Interviewer: The target is the bacterial enzyme tRNA pseudouridine32 synthase / 23S rRNA pseudouridine746 synthase, which converts particular uridines in RNA to pseudouridine. The stretch used here may be only one domain of it.

Target sequence: MPLDPDFIYDPPQSDLEILYEDTDLIAINKPAGLLSVMGRLPEHQDSAYWRILQKIPQAKVLHRLDMATSGILIFAKHREAEVAMSR

The binder is a nanobody, numbered straight along its chain.

Starting nanobody: QVQLVESGGGLVQAGGSLRLSCAASGSTTIIDLMGWYRQAPGKQRDFLAVIGISGSTNYADSVKGRFTISRDNAKNTAYLQMNSLKVEDTAVYYCAAVDLRDQAYNYWGQGTQVTVSS

This is the structural model for those sequences.
């Protein structure tokens, strides 16, 4: 998604809905309008990954959804899970 | 390309049961996460249930105890057993799937109508 200087990032502020969680993975219902991962600019730090890191500091990105897309977004809860899933 | 096909919807009286199926087709490995959502007229699409590859599950509070998700990994198929159906369960039911090995795309079925009459 292009980062227009006039674009205002205003993601949903509601708590992330946790769809599934075990010792290795956490899946959330990402709302439309929320970035999957932090962007480069400070005003783009609020993202699904950023919010997950506040609860699970060792979480790792497995995949991304476009900002406008809602859907199932899955994070690994630790490095060993990330390695296992990348195979 | 994974394609999801729901089946098993229909008309049922309140208190009745239905079993929905979601078959994943297309060349790929076992789907990592499969789940069910529903959307009633004029409402947002709501999460219902999800099942991981190992059989671990999670349910929305609104259906816990009445709905059971299961899967057959050999067939890449998920099932939703719906018991004690209520008129408010009337909705289009959607299957969702995530395959982390296929660039982790979210796949959605076309939906199947469930109508619960009083």

How does it sit?

Designer: Mostly through CDR3, with help from CDR1, CDR2 and the framework. In CDR3, L100 nestles among the target's L62, H63, I74 and M85, V98 rests against I72 and I74, and N106 hydrogen-bonds to the backbone of I72. A104 uses its own backbone to hydrogen-bond H63. In CDR1, L33 covers the target's Y20 and I74. CDR2 works the edge strand: V50 and N58 meet L19, with N58 also bonding to its backbone, while S56 sits against Y20. From the framework, Y37 hydrogen-bonds to N29 and F47 leans on L19. All these structures and binding outcomes are calculated, not measured, and only experiments could confirm them.

Interviewer: The first candidate is L33→E, in CDR1. What does that leucine do, and what follows?

Designer: It lies against the target's Y20 and I74, a greasy patch. The candidate is predicted to bind more weakly, so the incumbent stays. The model can't place E33 reliably. A likely reason is that a negative charge is costly to bury against such oily neighbours.

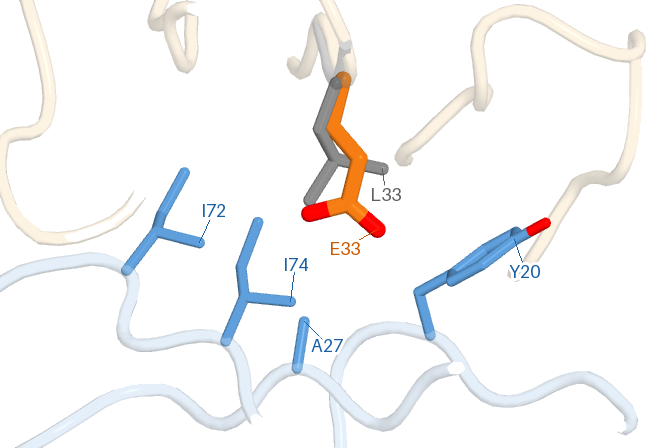
L33→E near target residues Y20, A27, I72 and I74, with the old side chain in gray, the new one in orange and the target in blue. Dashes in these pictures mark polar contacts in a single prediction; the text goes by what most predictions agree on, which may be fewer bonds.

Interviewer: Next, L33→I/R101→W. The same leucine becomes another greasy residue, and a CDR3 arginine becomes aromatic.

Designer: L33 has the contacts just described, while R101 only grazes the target's R87. This pair, too, is predicted to bind more weakly, and the incumbent stands. Neither new side chain gets a trustworthy placement. Isoleucine is as oily as leucine, so polarity can't be the explanation here, and the pairing hides which mutation matters.

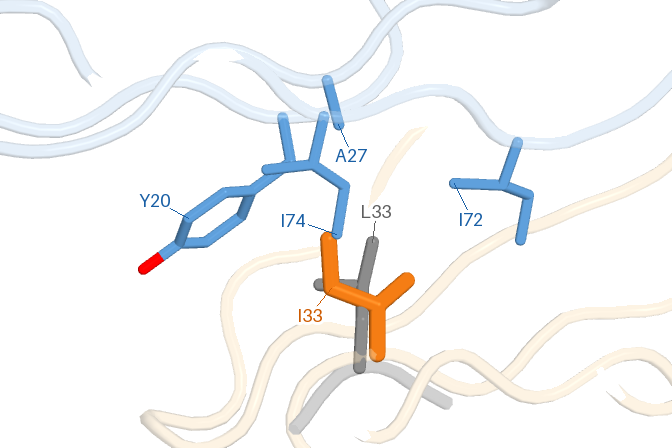
L33→I near target residues Y20, A27, I72 and I74.

Interviewer: Then A104→H alone, in CDR3.

Designer: A104 touches H63 and hydrogen-bonds to it through its backbone. With histidine, the candidate is predicted to bind about as tightly as before, so the incumbent is kept. H104 loses those H63 contacts and merely brushes R64. Perhaps this loop position tolerates a larger side chain, though the contacts alone don't show what offsets the loss.

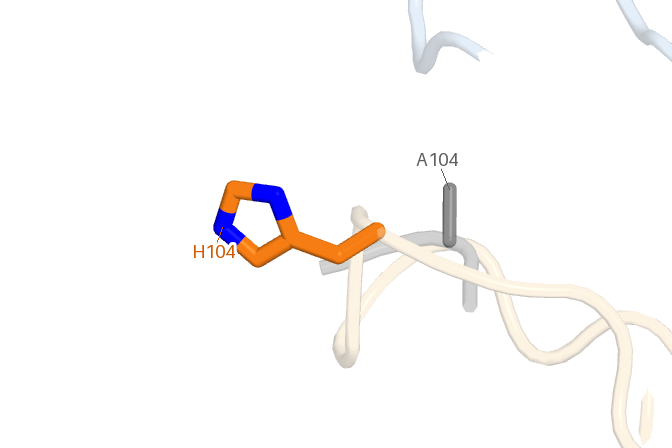
A104→H, with no target residue close enough to be drawn.

Interviewer: A104→H returns with a partner in CDR2: T57→A/A104→H.

Designer: T57 has no lasting contact with the target, and A104 has the H63 contacts. Together the mutations are predicted to bind more tightly, and both are carried forward. A57 still makes no lasting contact, and H104 only skims R64 and L65. Since A104→H alone changes little, T57→A, or its combination with histidine, probably matters, but the contacts don't say how.

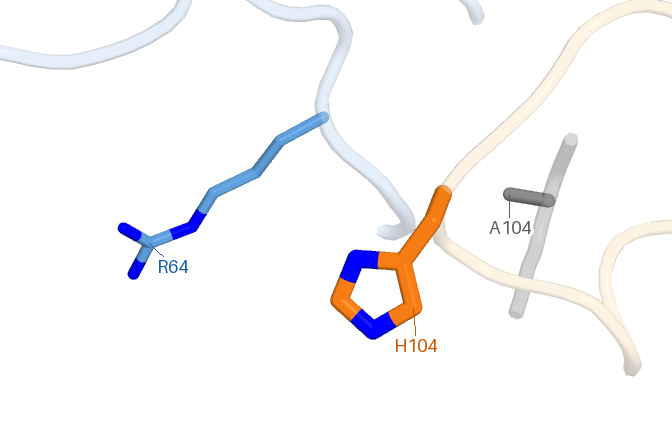
A104→H beside target residue R64, from the candidate that also carries T57→A.

Interviewer: On that new incumbent, I31→F in CDR1.

Designer: I31 has no lasting contact with the target. The candidate is nonetheless predicted to bind far more tightly, and F31 joins the incumbent. The phenylalanine doesn't settle on the target either, so the interface offers no explanation. An indirect effect within the nanobody is possible, but nothing here demonstrates one.

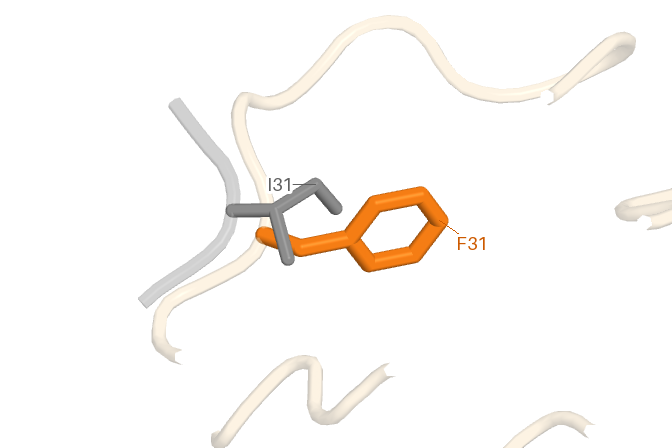
I31→F in CDR1, with no target residue close enough to be drawn.

Interviewer: A96→L puts a larger greasy residue at the start of CDR3.

Designer: A96 only just reaches the target's I72. The leucine candidate is predicted to bind far more weakly, so alanine stays. L96 does gain a firm contact with I72, but elsewhere Q103 loses its contact with H63 and its backbone hydrogen bond to R64. The extra bulk may disturb the rest of the loop, costing more than the new contact earns.

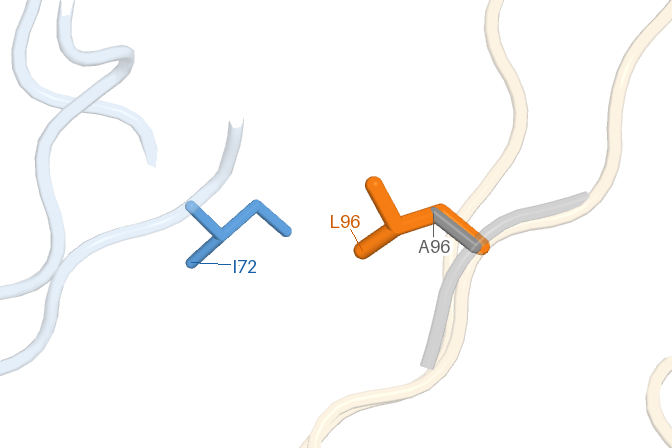
A96→L beside target residue I72.

Interviewer: L100→N now. That is the leucine among L62, H63, I74 and M85.

Designer: Yes, and the swap is predicted to bind far more weakly. The incumbent keeps its leucine. N100 still touches L62, H63 and I74 but loses M85, and Y37 gives up its hydrogen bond to N29. D32 gains contact with I74, without rescuing the candidate. A polar amide probably suits this largely greasy pocket poorly.

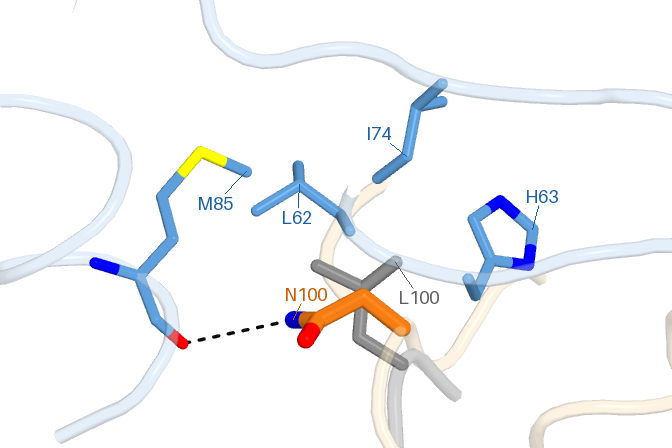
L100→N near target residues L62, H63, I74 and M85.

Interviewer: H104→W revisits the histidine picked up earlier.

Designer: In this incumbent, H104 shares a backbone-to-backbone hydrogen bond with R64. Tryptophan is predicted to leave binding roughly unchanged, so histidine remains. W104 swaps that bond for side-chain contact with R64. The broad aromatic surface may compensate for the lost hydrogen bond.

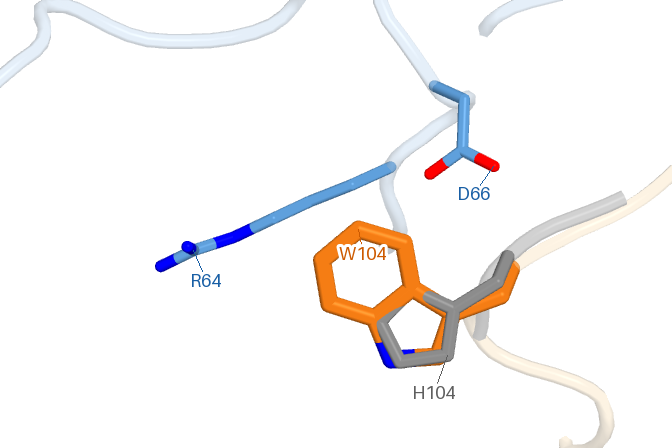
H104→W near target residues R64 and D66.

Interviewer: L33→Q/N58→K changes CDR1 and CDR2 together.

Designer: L33 now rests on I74, while N58 touches L19 and Y20 and hydrogen-bonds to L19's backbone. The pair is predicted to bind far more weakly and is dropped. Neither replacement can be placed dependably. Glutamine brings polarity to a greasy spot and lysine brings a charge, and either could hurt, but the pair can't separate them.

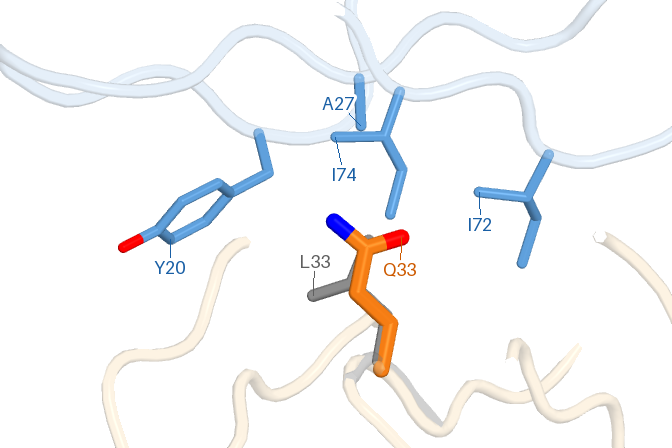
L33→Q near target residues Y20, A27, I72 and I74.

Interviewer: D102→V takes an acid out of CDR3.

Designer: D102 makes only slight contact with H63. The valine candidate is predicted to bind more tightly, and V102 enters the incumbent. Valine itself touches H63 no more than the aspartate did. Its neighbours change instead: H104 gains hydrogen bonds to the target's D66, and Q103 now reaches R64's backbone with its side chain rather than its own backbone. Removing a negative charge near acidic D66 may ease that approach.

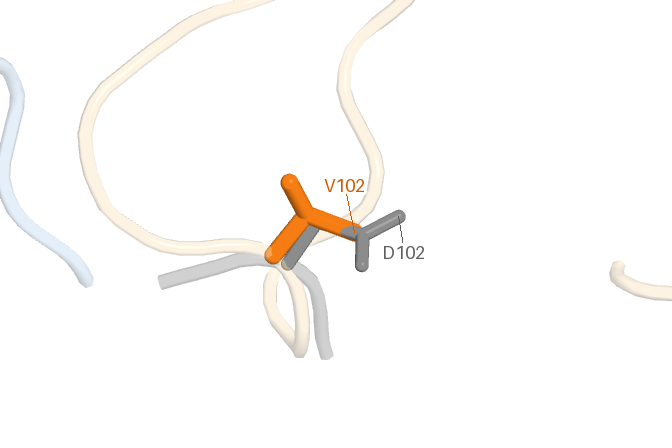
D102→V in CDR3, with no target residue close enough to be drawn.

Interviewer: V50→K, in CDR2?

Designer: V50 presses against the target's L19. Lysine is predicted to bind far more weakly, so valine stays. K50 has no dependable position in the model. Swapping a compact greasy side chain for a long charged one probably sacrifices the fit against L19.

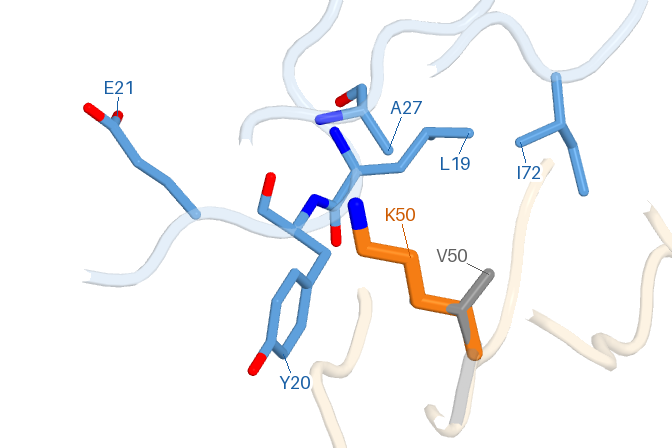
V50→K near target residues L19, Y20, E21, A27 and I72.

Interviewer: L100→M/H104→L makes two changes in CDR3.

Designer: L100 fills the pocket of L62, H63, I74 and M85. H104 bonds to R64 through its backbone and to D66 through both backbone and side chain. The pair is predicted to bind more weakly, and the incumbent holds. M100 loses M85, L104 loses D66, and N58 slips off Y20. Leucine can't replace histidine's side-chain hydrogen bond, but the share of blame is unclear.

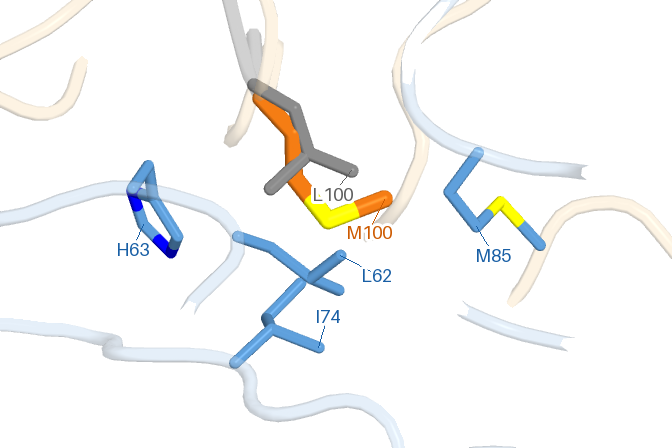
L100→M near target residues L62, H63, I74 and M85.

Interviewer: A57→F/N106→Q enlarges one residue in CDR2 and one in CDR3.

Designer: A57 only skims Y20, while N106 touches I72 and hydrogen-bonds to its backbone. The pair is predicted to bind far more weakly and goes no further. Q106 keeps both I72 contacts, and F57 finds no lasting one. L33 regains Y20 and N58 bonds to I18's backbone, but N58 loses Y20, and Q103 loses H63 and its bond to R64. Added bulk may shift the loops, though which mutation does so is unresolved.

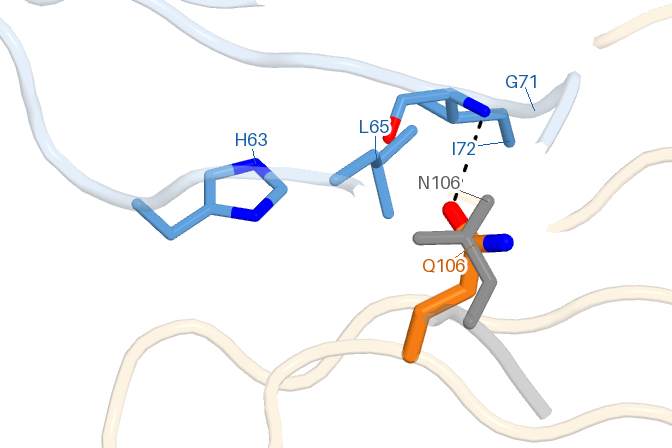
N106→Q near target residues H63, L65, G71 and I72.

Interviewer: L100→V trims that pocket leucine.

Designer: The leucine still touches L62, H63, I74 and M85. Valine is predicted to bind about equally tightly, so there is no reason to replace the incumbent. V100 keeps all those contacts, while V50 gains Y20 and N58 loses it. The pocket seems content with a slightly smaller side chain, provided it stays greasy.

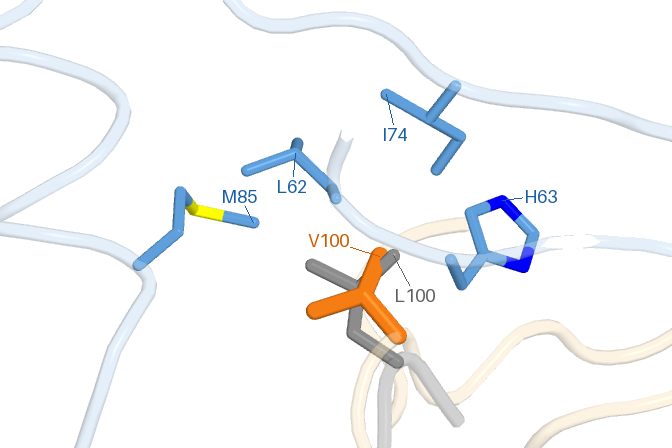
L100→V near target residues L62, H63, I74 and M85.

Interviewer: V98→W/N106→W brings in two tryptophans.

Designer: V98 sits on I72 and I74, and N106 has its contact and hydrogen bond at I72. The double mutant is predicted to bind far more weakly and is set aside. The model gives neither tryptophan a credible position. Two large rings may be too bulky here, and neither can be blamed alone.

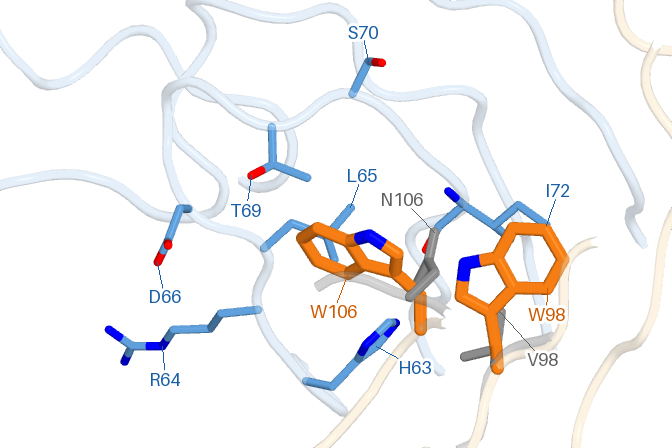
V98→W and N106→W near target residues H63, R64, L65, D66, T69, S70 and I72.

Interviewer: S56→R/N106→P?

Designer: S56 rests on Y20, and N106 holds I72 as before. This pair is predicted to bind far more weakly, leaving the incumbent in place. Neither new residue is placed convincingly. Proline has no side-chain group to replace asparagine's hydrogen bond, though the arginine may also contribute.

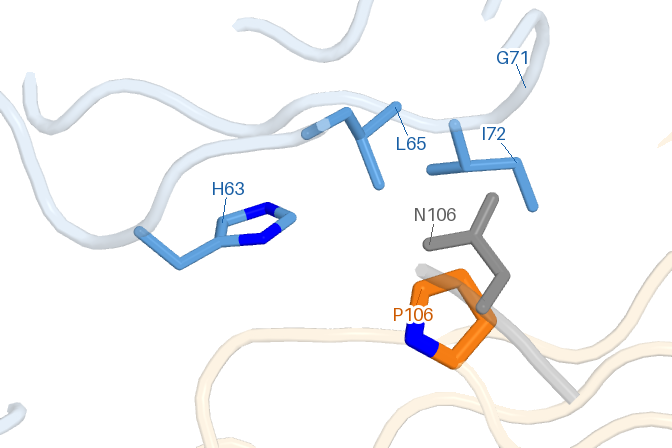
N106→P near target residues H63, L65, G71 and I72.

Interviewer: And A96→N/L100→F?

Designer: A96 lightly touches I72, and L100 fills its usual pocket. The pair is predicted to bind far more weakly, so both originals remain. Neither replacement has a reliable position. Phenylalanine may be too large for the pocket, but A96→N clouds that reading.

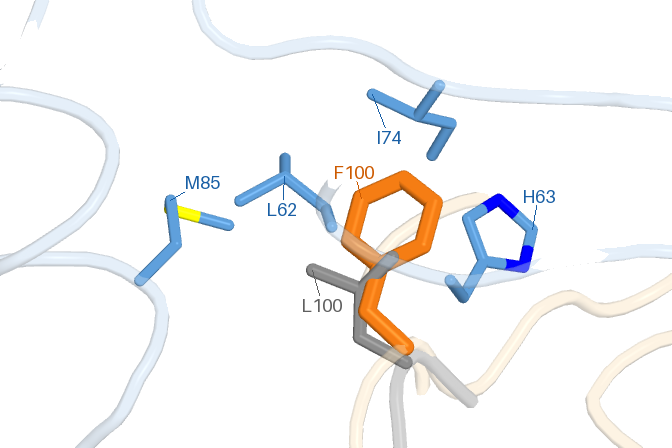
L100→F near target residues L62, H63, I74 and M85.

Interviewer: That was the last candidate. What is the final incumbent?

Designer: It carries I31→F, T57→A, D102→V and A104→H, and is predicted to bind far more tightly than the starting design.

Final nanobody: QVQLVESGGGLVQAGGSLRLSCAASGSTTIFDLMGWYRQAPGKQRDFLAVIGISGSANYADSVKGRFTISRDNAKNTAYLQMNSLKVEDTAVYYCAAVDLRVQHYNYWGQGTQVTVSS

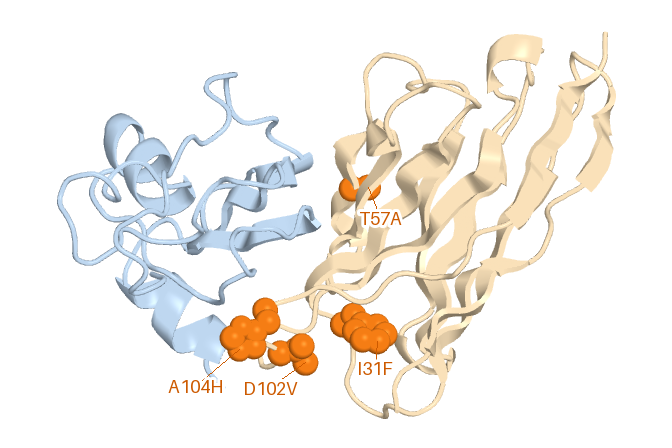
The whole final complex, with the target in pale blue, the nanobody in pale orange and the side chains that differ from the start as orange spheres.

Interviewer: What does this target want from a binder?

Designer: The predictions favor a greasy CDR3 core. Position 100 wants leucine or valine for L62, H63, I74 and M85; asparagine fares badly, while methionine and phenylalanine are tested only in losing pairs. V98 suits I72 and I74. Position 96 should stay small, since leucine there costs contacts elsewhere.

At 33, leucine serves best against I74. Glutamate hurts on its own; isoleucine and glutamine fail only alongside other mutations. At 50, compact, greasy valine fits L19, and lysine should be avoided.

Polar side chains belong where they can reach the target's backbone: N58 at L19, Q103 at R64 and N106 at I72. Every replacement at 106 loses, always in a pair, and glutamine does so even with its I72 contacts intact. Near R64 and D66, position 104 is more forgiving: histidine can bond to D66, and tryptophan does about as well. Valine at 102 is favored over aspartate.

F31 and A57 are a caution. They come with predicted gains that their own contacts don't explain, so they're worth keeping in this design but not worth turning into rules.